The target is barstar from Azoarcus, an inhibitor of the ribonuclease barnase. The site is a stretch of helices and neighbouring loops in which aspartates and glutamates lie among tryptophans and other nonpolar side chains.

Target sequence: MTDPILSAAHNGIHPEGDPLPPPAQCRAAGLSAFTVDLEGCVDKPGLLARLAGTLDFPDWFGHNWDALADCLGDLSWLAAEGYLIVLSRSRQLRSADPSSWETLLEILAEAAELWREHGTPFHVFLTAAEA

The binder is an antibody Fv that starts as: VH: QVQLQESGPGLVAPSQSLSITCTVSGFKLSRYIMNWVRQPPGKGLEWLGMIGLYGHTAYNSALKSRLSISKDNSKSQVFLKMNSLHTDDTARYYCARDDPKKNIYWGQGTTVTVSS VL: DIVLTQSPASLSASVGETVTITCRASGNINNSLAWYQQKQGKSPQLLVYYANKLSDGVPSRFSGSGSGTQYSLKINSLQPDDFGSYYCQHNYRPITFGGGTKLEIK

Predicted complex (target, then binder):
């Protein structure tokens, strides 16, 4: 069994600190990769703004959890054979607003399952939180 | 088998409200984005709005003040409401299922005539 | 908002000819463009998505191309069944349709 870690069958949130796939591997798999940099992010409004900016959410984005979930399950404005999202520098958010961090992970996990059902790769990587 | 069927009033007087129901089958409404589109006689397609998996809505900015989209996942129904009708709102109204791979299914549409 | 300008508005061609319909976007839509066919009295049917991918069951004589702001639908060897209207559409902030092209078979 070849384990193409980037296949739709393995969609999900990868363990924190897992190595990021090299850019060439992402391109070969047809994945569009996005890094959501959370440095300085301490709350839900900041988190939603960072996600919207990085993933180019449409103007109708309502800046709430339901709107985030709907955008992540759509992504039609980001034409790709699959998606890879890197969450980096999350330490301040995890410390200041742990409930928003956990809610984000739940939403990402549900998006990964939705995309798996549709046969589209959707992978989330977490870089190590800075001390 | 995916099916979408629109049901509306047919004829409505100006200034009144339009309500159309889209009944779907062959898929879970909770797993797909649903769109409303209309087409005036002899003219092109105009997007009206959408409702996402979790109920978030977005609307055509020119019509936003008059539109409301909702759904009931348990009944497999999506609803379009448009207030303050004009004769220019005469059109065939479609619901359409969209998904991440853009495998779009259109209903047959229902014609609404706005006339006194 | 990104506007789609579709041309020509109408087109007459003979069976067996090759035709091209164009769609120009007022801003980059990153290949998030679809083409629909609509026959008289029927619902629109998807032909092409993501600029160049054929929908299931669409004959290979249809093809989409383009990137950035310029996109085209090409129909090789027109058949009588190709008569109808064609629309481009993007999902890139907000969803918008082109004005349509009516294809009449001579």
């Amino acid at each position: 069994m070849t384990d193409p870690i980037l296949s739709a069958a393995h969609n999900g949130i990868h363990p924190e600190g897992d190595p990021l796939p090299p850019p060439a591997q992402c391109r070969a798999a047809g994945l569009s990769a996005f890094t959501v940099d959370l440095e300085g992010c301490v709350d839900k409004p900041g988190l939603l703004a960072r996600l919207a900016g990085t993933l180019d959410f449409p103007d109708w984005f309502g800046h709430n959890w339901d709107a985030l979930a709907d955008c992540l399950g759509d992504l039609s404005w980001l034409a790709a054979e699959g998606y890879l999202i890197v969450l980096s520098r999350s330490r301040q958010l995890r410390s200041a607003d742990p409930s928003s961090w956990e809610t984000l992970l739940e939403i990402l996990a549900e998006a990964a399952e939705l995309w798996r059902e549709h046969g589209t790769p959707f992978h989330v990587f977490l870089t190590a939180a800075e001390a | 088998q995916v099916q979408l069927q629109e049901s509306g009033p047919g004829l409505v007087a100006p200034s009144q409200s339009l309500s159309i129901t889209c009944t779907v089958s062959g898929f879970k409404l909770s797993r797909y984005i649903m769109n409303w589109v209309r087409q005036p006689p002899g003219k092109g397609l105009e997007w009206l709005g959408m409702i996402g998996l979790y109920g978030h809505t977005a609307y055509n900015s020119a019509l936003k003040s008059r539109l409301s989209i909702s759904k009931d996942n348990s009944k497999s129904q999506v609803f379009l409401k448009m207030n303050s009708l004009h004769t220019d709102d005469t059109a065939r109204y479609y619901c359409a299922r969209d998904d991440p791979k853009k495998n779009i299914y259109w209903g047959q549409g229902t014609t609404v005539t706005v006339s006194s | 908002d990104i506007v789609l300008t579709q041309s020509p508005a109408s087109l007459s061609a003979s069976v067996g000819e090759t035709v091209t319909i164009t769609c120009r976007a007022s801003g980059n839509i990153n290949n998030s463009l679809a083409w629909y066919q609509q026959k008289q009295g029927k619902s629109p049917q998807l032909l092409v998505y993501y600029a160049n991918k054929l929908s299931d069951g669409v004959p290979s004589r249809f093809s989409g191309s383009g990137s950035g702001t310029q996109y085209s639908l090409k129909i090789n060897s027109l058949q009588p069944d190709d008569f109808g209207s064609y629309y481009c559409q993007h999902n890139y902030r907000p969803i918008t349709f082109g004005g349509g092209t009516k294809l009449e078979i001579k």

Residues are numbered sequentially along each chain, and binder residues are marked heavy or light. All structures and effects on binding described here are computed predictions, and none has been measured at the bench.

The first mutant is light Y92V/R93E. In the starting design, light Y92 hydrogen-bonds to target D56 and rests against W77, while light R93 forms a salt bridge with the same aspartate and touches target P58. Computed binding goes down sharply, and no reliable pose emerges. Placing a glutamate beside an aspartate probably turns attraction into repulsion, but the loss of the tyrosine may also matter, and the two effects cannot be separated.

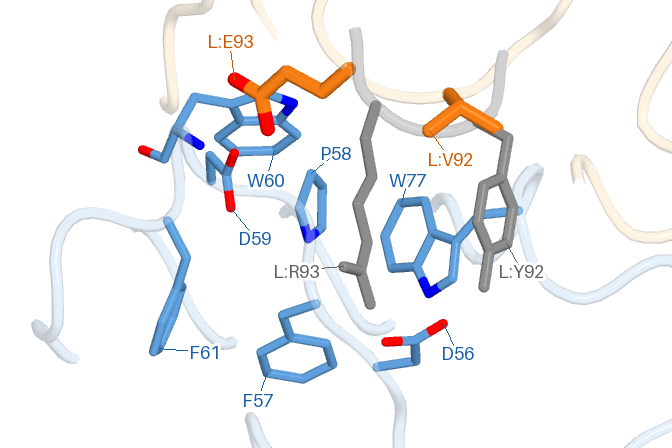
Light Y92V/R93E is laid onto the earlier pose near target D56, P58 and W77, with old side chains gray, new ones orange and target residues blue. Dashes in these pictures mark polar contacts in a single prediction; the discussion ignores those that don't recur across predictions.

Heavy K102D, also made in the starting design, reverses the charge of a lysine that lies against target S76. The predicted effect is strongly negative, and the antibody cannot be placed with confidence. One contact with a serine hardly explains so large a drop; more likely, an added carboxylate is unwelcome on this acidic surface.

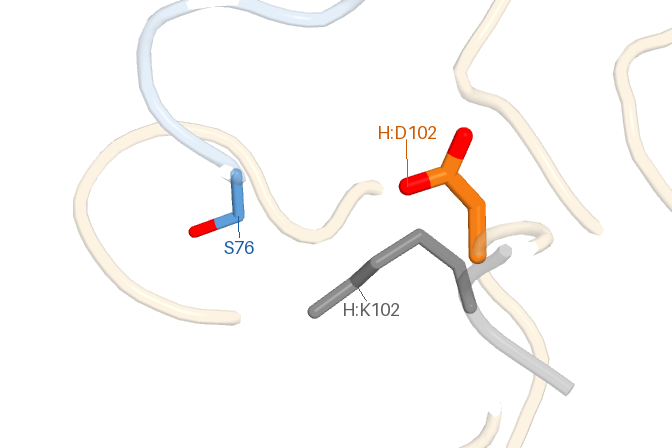
Heavy K102D is shown with target S76.

Heavy G55S adds a small side chain where the glycine only grazes target D70. Computed binding is essentially unchanged, so the glycine stays. The serine makes the same glancing contact, and a new hydrogen bond from light S32 to the backbone of target W77 brings no evident benefit.

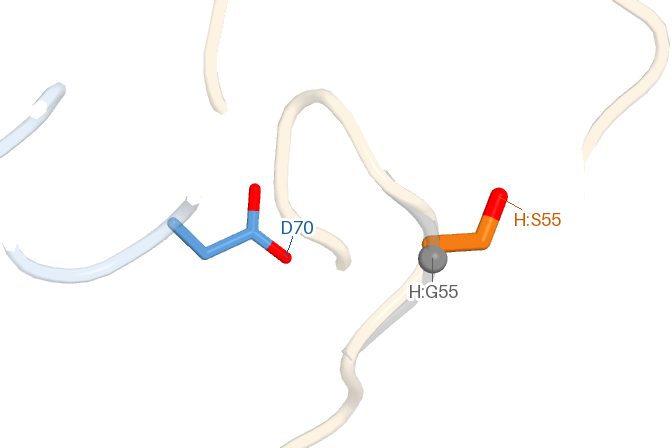
Heavy G55S is shown beside target D70.

Heavy R31N replaces an arginine that forms salt bridges with target E110 and E117 and leans on L114. The mutant scores far below the starting design and has no dependable pose. Asparagine is short and neutral, so it presumably can neither span the two glutamates nor balance their charge.

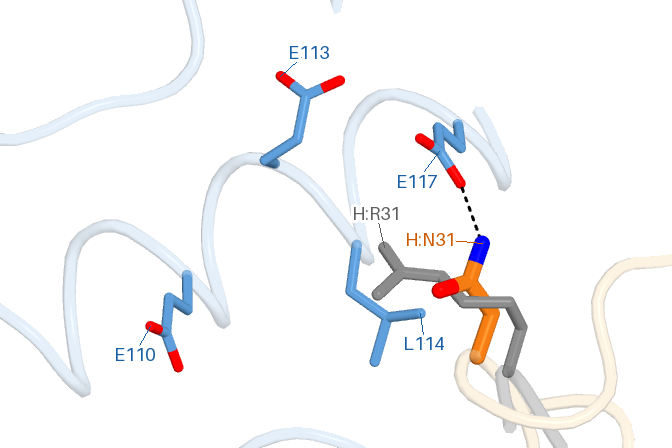
Heavy R31N is shown with target E110, E113, L114 and E117.

The next mutant combines heavy G52L with light N91S. The glycine scarcely reaches target D70, and the asparagine sits against target S76. The pair is predicted to bind more tightly and becomes the best design so far. Heavy L52 now nestles against target W60, D70 and D74, and light S91 hydrogen-bonds with target S76. Elsewhere, heavy R31 gains a backbone hydrogen bond to target H118, while heavy H56 gains a hydrogen bond to target D70 and a contact with D66. The leucine plausibly fills empty space, although either mutation could account for the gain.

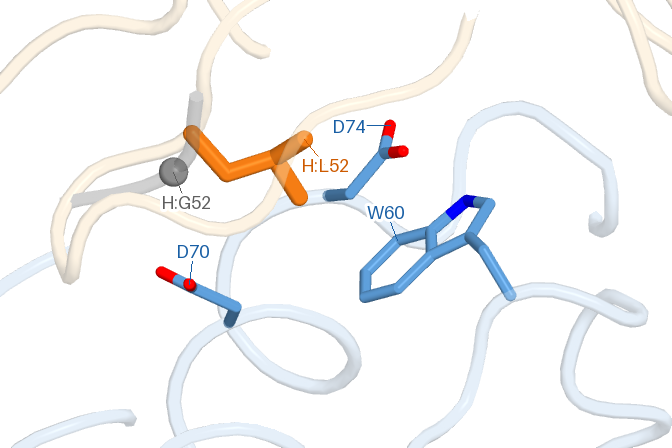
Heavy G52L is shown among target W60, D70 and D74.

Heavy L52N exchanges that leucine, with its contacts to target W60, D70 and D74, for a polar residue of similar size. Computed binding falls steeply, leaving no trustworthy pose, and the leucine is kept. Since even glycine supports a complex here, lost packing is probably only part of the cause. The amide may be shielded from water without finding suitable hydrogen-bond partners.

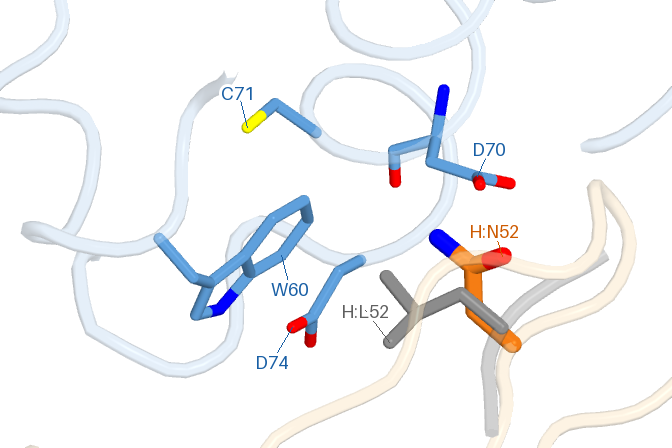
Heavy L52N is laid onto the earlier pose near target W60, D70, C71 and D74.

Heavy L53P alters the adjacent leucine, whose backbone hydrogen-bonds to target D70 while its side chain meets target L114. The mutant scores far below the best design so far. Proline loses both interactions and only brushes the aspartate. Contacts also shift elsewhere: heavy G55, for example, gains a backbone hydrogen bond to target D70, and heavy R31 loses its bond to target H118. Proline has no backbone NH to offer a carboxylate, and its ring may distort the loop.

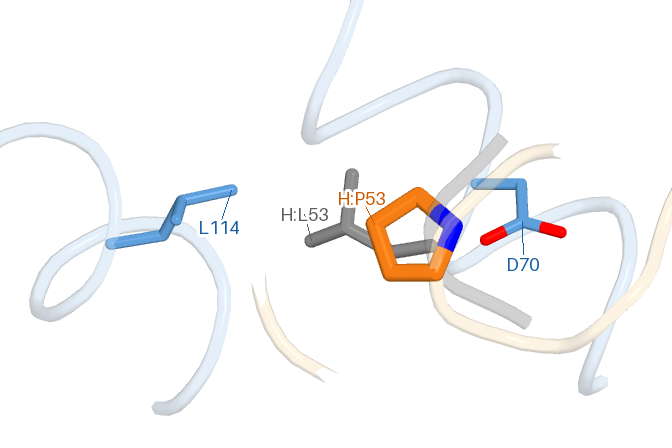
Heavy L53P is shown with target D70 and L114.

Light R93K changes an arginine that forms a salt bridge with target D56, hydrogen-bonds to the backbones of D56 and F57, and lies along P58 and W77. The predicted effect is positive, and the mutation is carried forward. Lysine retains all of these interactions except the bond to target F57. The contacts therefore do not explain the gain, though they show that either basic residue can pair with the aspartate.

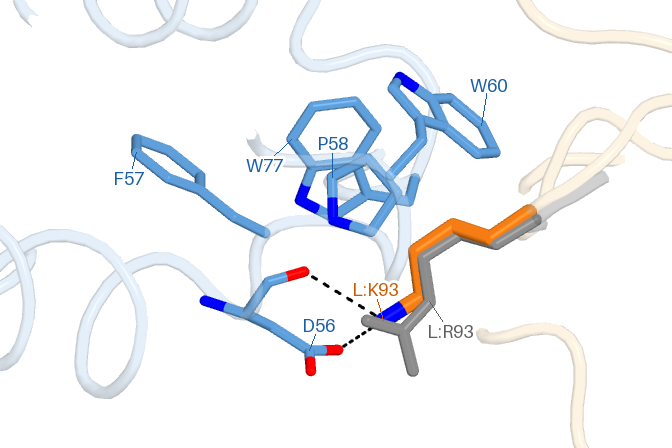
Light R93K is shown with target D56, F57, P58 and W77.

Heavy Y32L removes an aromatic ring that rests on target H118. This mutant is predicted to bind more weakly and is set aside. The leucine makes no lasting contact with the target, which suggests that the tyrosine's reach and flat face are needed to meet the histidine.

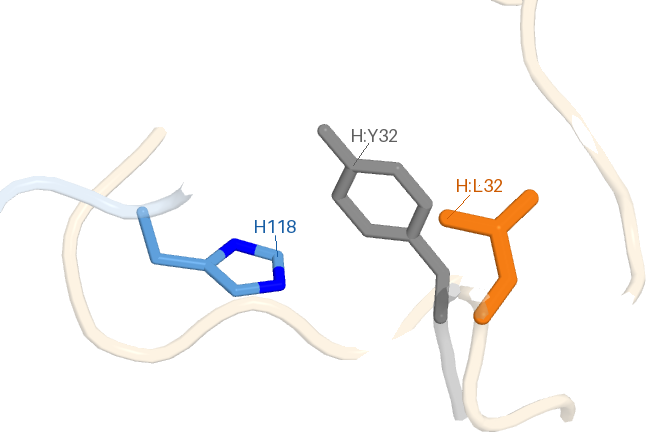
Heavy Y32L is shown beside target H118.

Heavy K101R swaps one basic residue for another where the lysine touches target T120. The mutant scores about level with the best design so far, and the lysine remains. Arginine merely skims target A80 and T120, so its larger head group seems to find nothing more to hold.

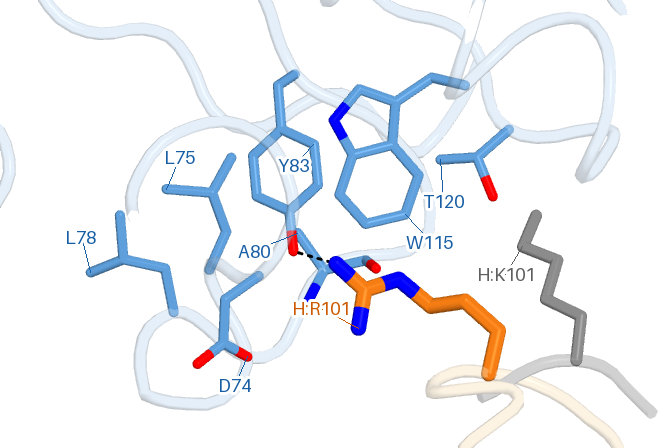
Heavy K101R is shown with nearby target residues, including A80, Y83, W115 and T120.

Heavy Y54D and light K93T are made together. The tyrosine covers target D66, A69 and D70 and bonds to D70 through its backbone; the lysine pairs with target D56 and touches P58 and W77. The predicted effect is large and negative, with no convincing pose. One mutation brings an acid to a cluster of aspartates and the other removes a salt bridge, so either or both could be responsible.

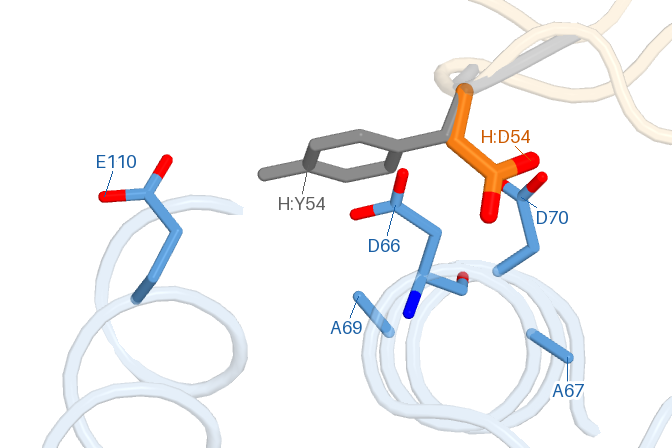
Heavy Y54D is laid onto the earlier pose near target D66, A69 and D70.

Heavy A58L enlarges a side chain that contacts target W60. Computed binding holds steady, and the mutation is not adopted. Leucine meets the same tryptophan and light K93 adds packing against target D56, but heavy Y54 and H56 lose touch with target D66, and heavy H56 with target A67 as well. The gains and losses may simply cancel.

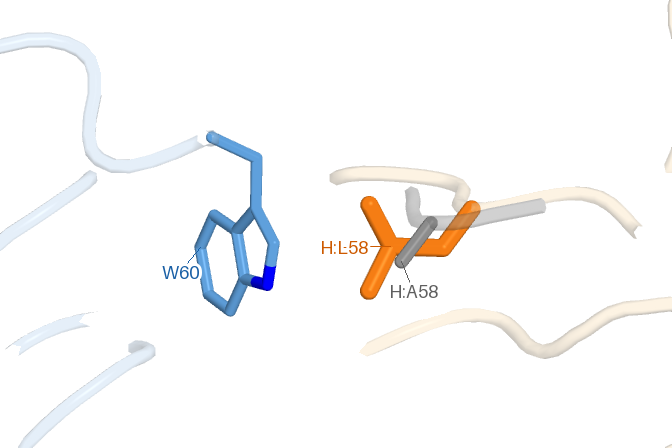
Heavy A58L is shown beside target W60.

Heavy H56S replaces a histidine that lies against target D66, A67 and D70 and hydrogen-bonds to D70 through both backbone and side chain. Computed binding goes up, making this the best design so far. Serine keeps both hydrogen bonds and sits against target W60 and D70, although heavy R31 loses its contacts with target L114 and H118. A small hydroxyl group may satisfy the aspartate with less crowding than a ring.

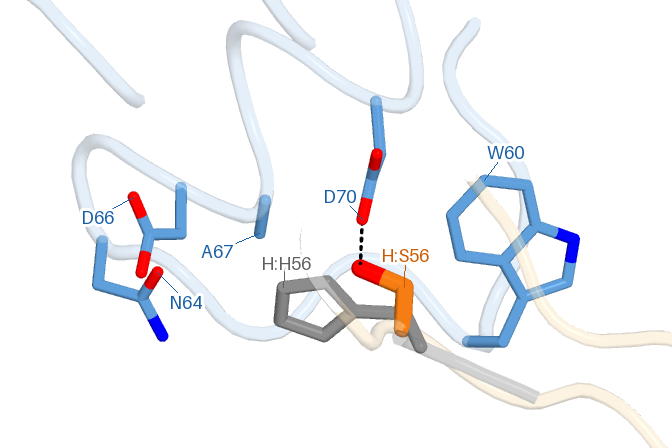
Heavy H56S is shown with target W60, D66, A67 and D70.

Light S91P changes a serine whose backbone hydrogen-bonds to target S76. The mutant scores below the best design so far, so the serine stays. Proline preserves the bond and also presses against target S76, leaving the loss unexplained by contacts. Its rigid ring may strain the loop.

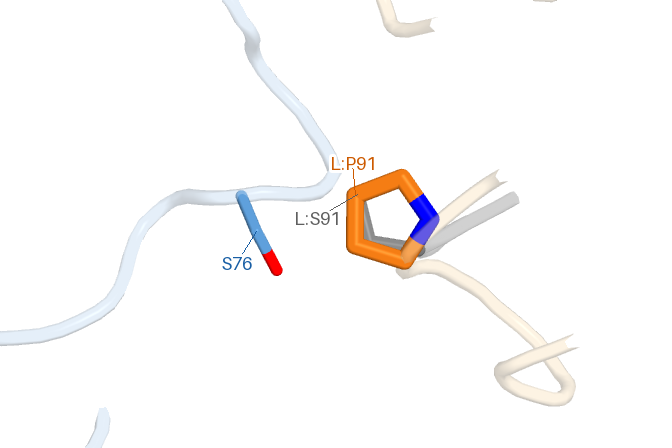
Light S91P is shown with target S76.

The best design overall carries heavy G52L/H56S and light N91S/R93K, and it is predicted to bind far more tightly than the starting design, in a confidently modelled complex.

Final sequence: VH: QVQLQESGPGLVAPSQSLSITCTVSGFKLSRYIMNWVRQPPGKGLEWLGMILLYGSTAYNSALKSRLSISKDNSKSQVFLKMNSLHTDDTARYYCARDDPKKNIYWGQGTTVTVSS VL: DIVLTQSPASLSASVGETVTITCRASGNINNSLAWYQQKQGKSPQLLVYYANKLSDGVPSRFSGSGSGTQYSLKINSLQPDDFGSYYCQHSYKPITFGGGTKLEIK

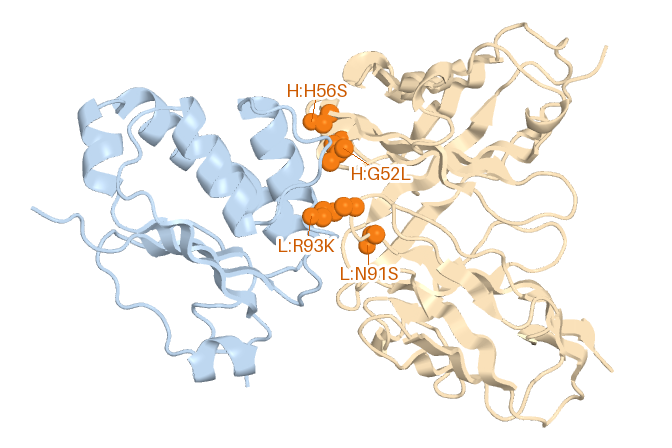
The final complex is shown with the target pale blue, the binder pale orange and the side chains that differ from the start as orange spheres.

Against this target, the predictions favor a binder that meets acidic patches with positive charge: arginine at heavy 31 for target E110 and E117, and a basic residue at light 93, preferably lysine, for target D56. Lysine is also much preferred to aspartate at heavy 102. At the centre of the interface, heavy residues 52 to 56 surround target D70 with packing and hydrogen bonds, many from the backbone. The favored loop has leucine at heavy 52 against target W60, leucine at heavy 53 against target L114, and a small hydrogen-bonding serine at heavy 56. An aromatic ring at heavy 32 suits target H118. The tyrosines at heavy 54 and light 92 and the serine at light 91 also belong to the modelled interface, though their individual contributions are less certain.

Serine at heavy 55, leucine at heavy 58 and arginine at heavy 101 are tolerated without predicted benefit. The predictions argue against new acidic side chains facing the site, the removal of salt bridges, a polar amide at heavy 52, and proline at heavy 53 or light 91.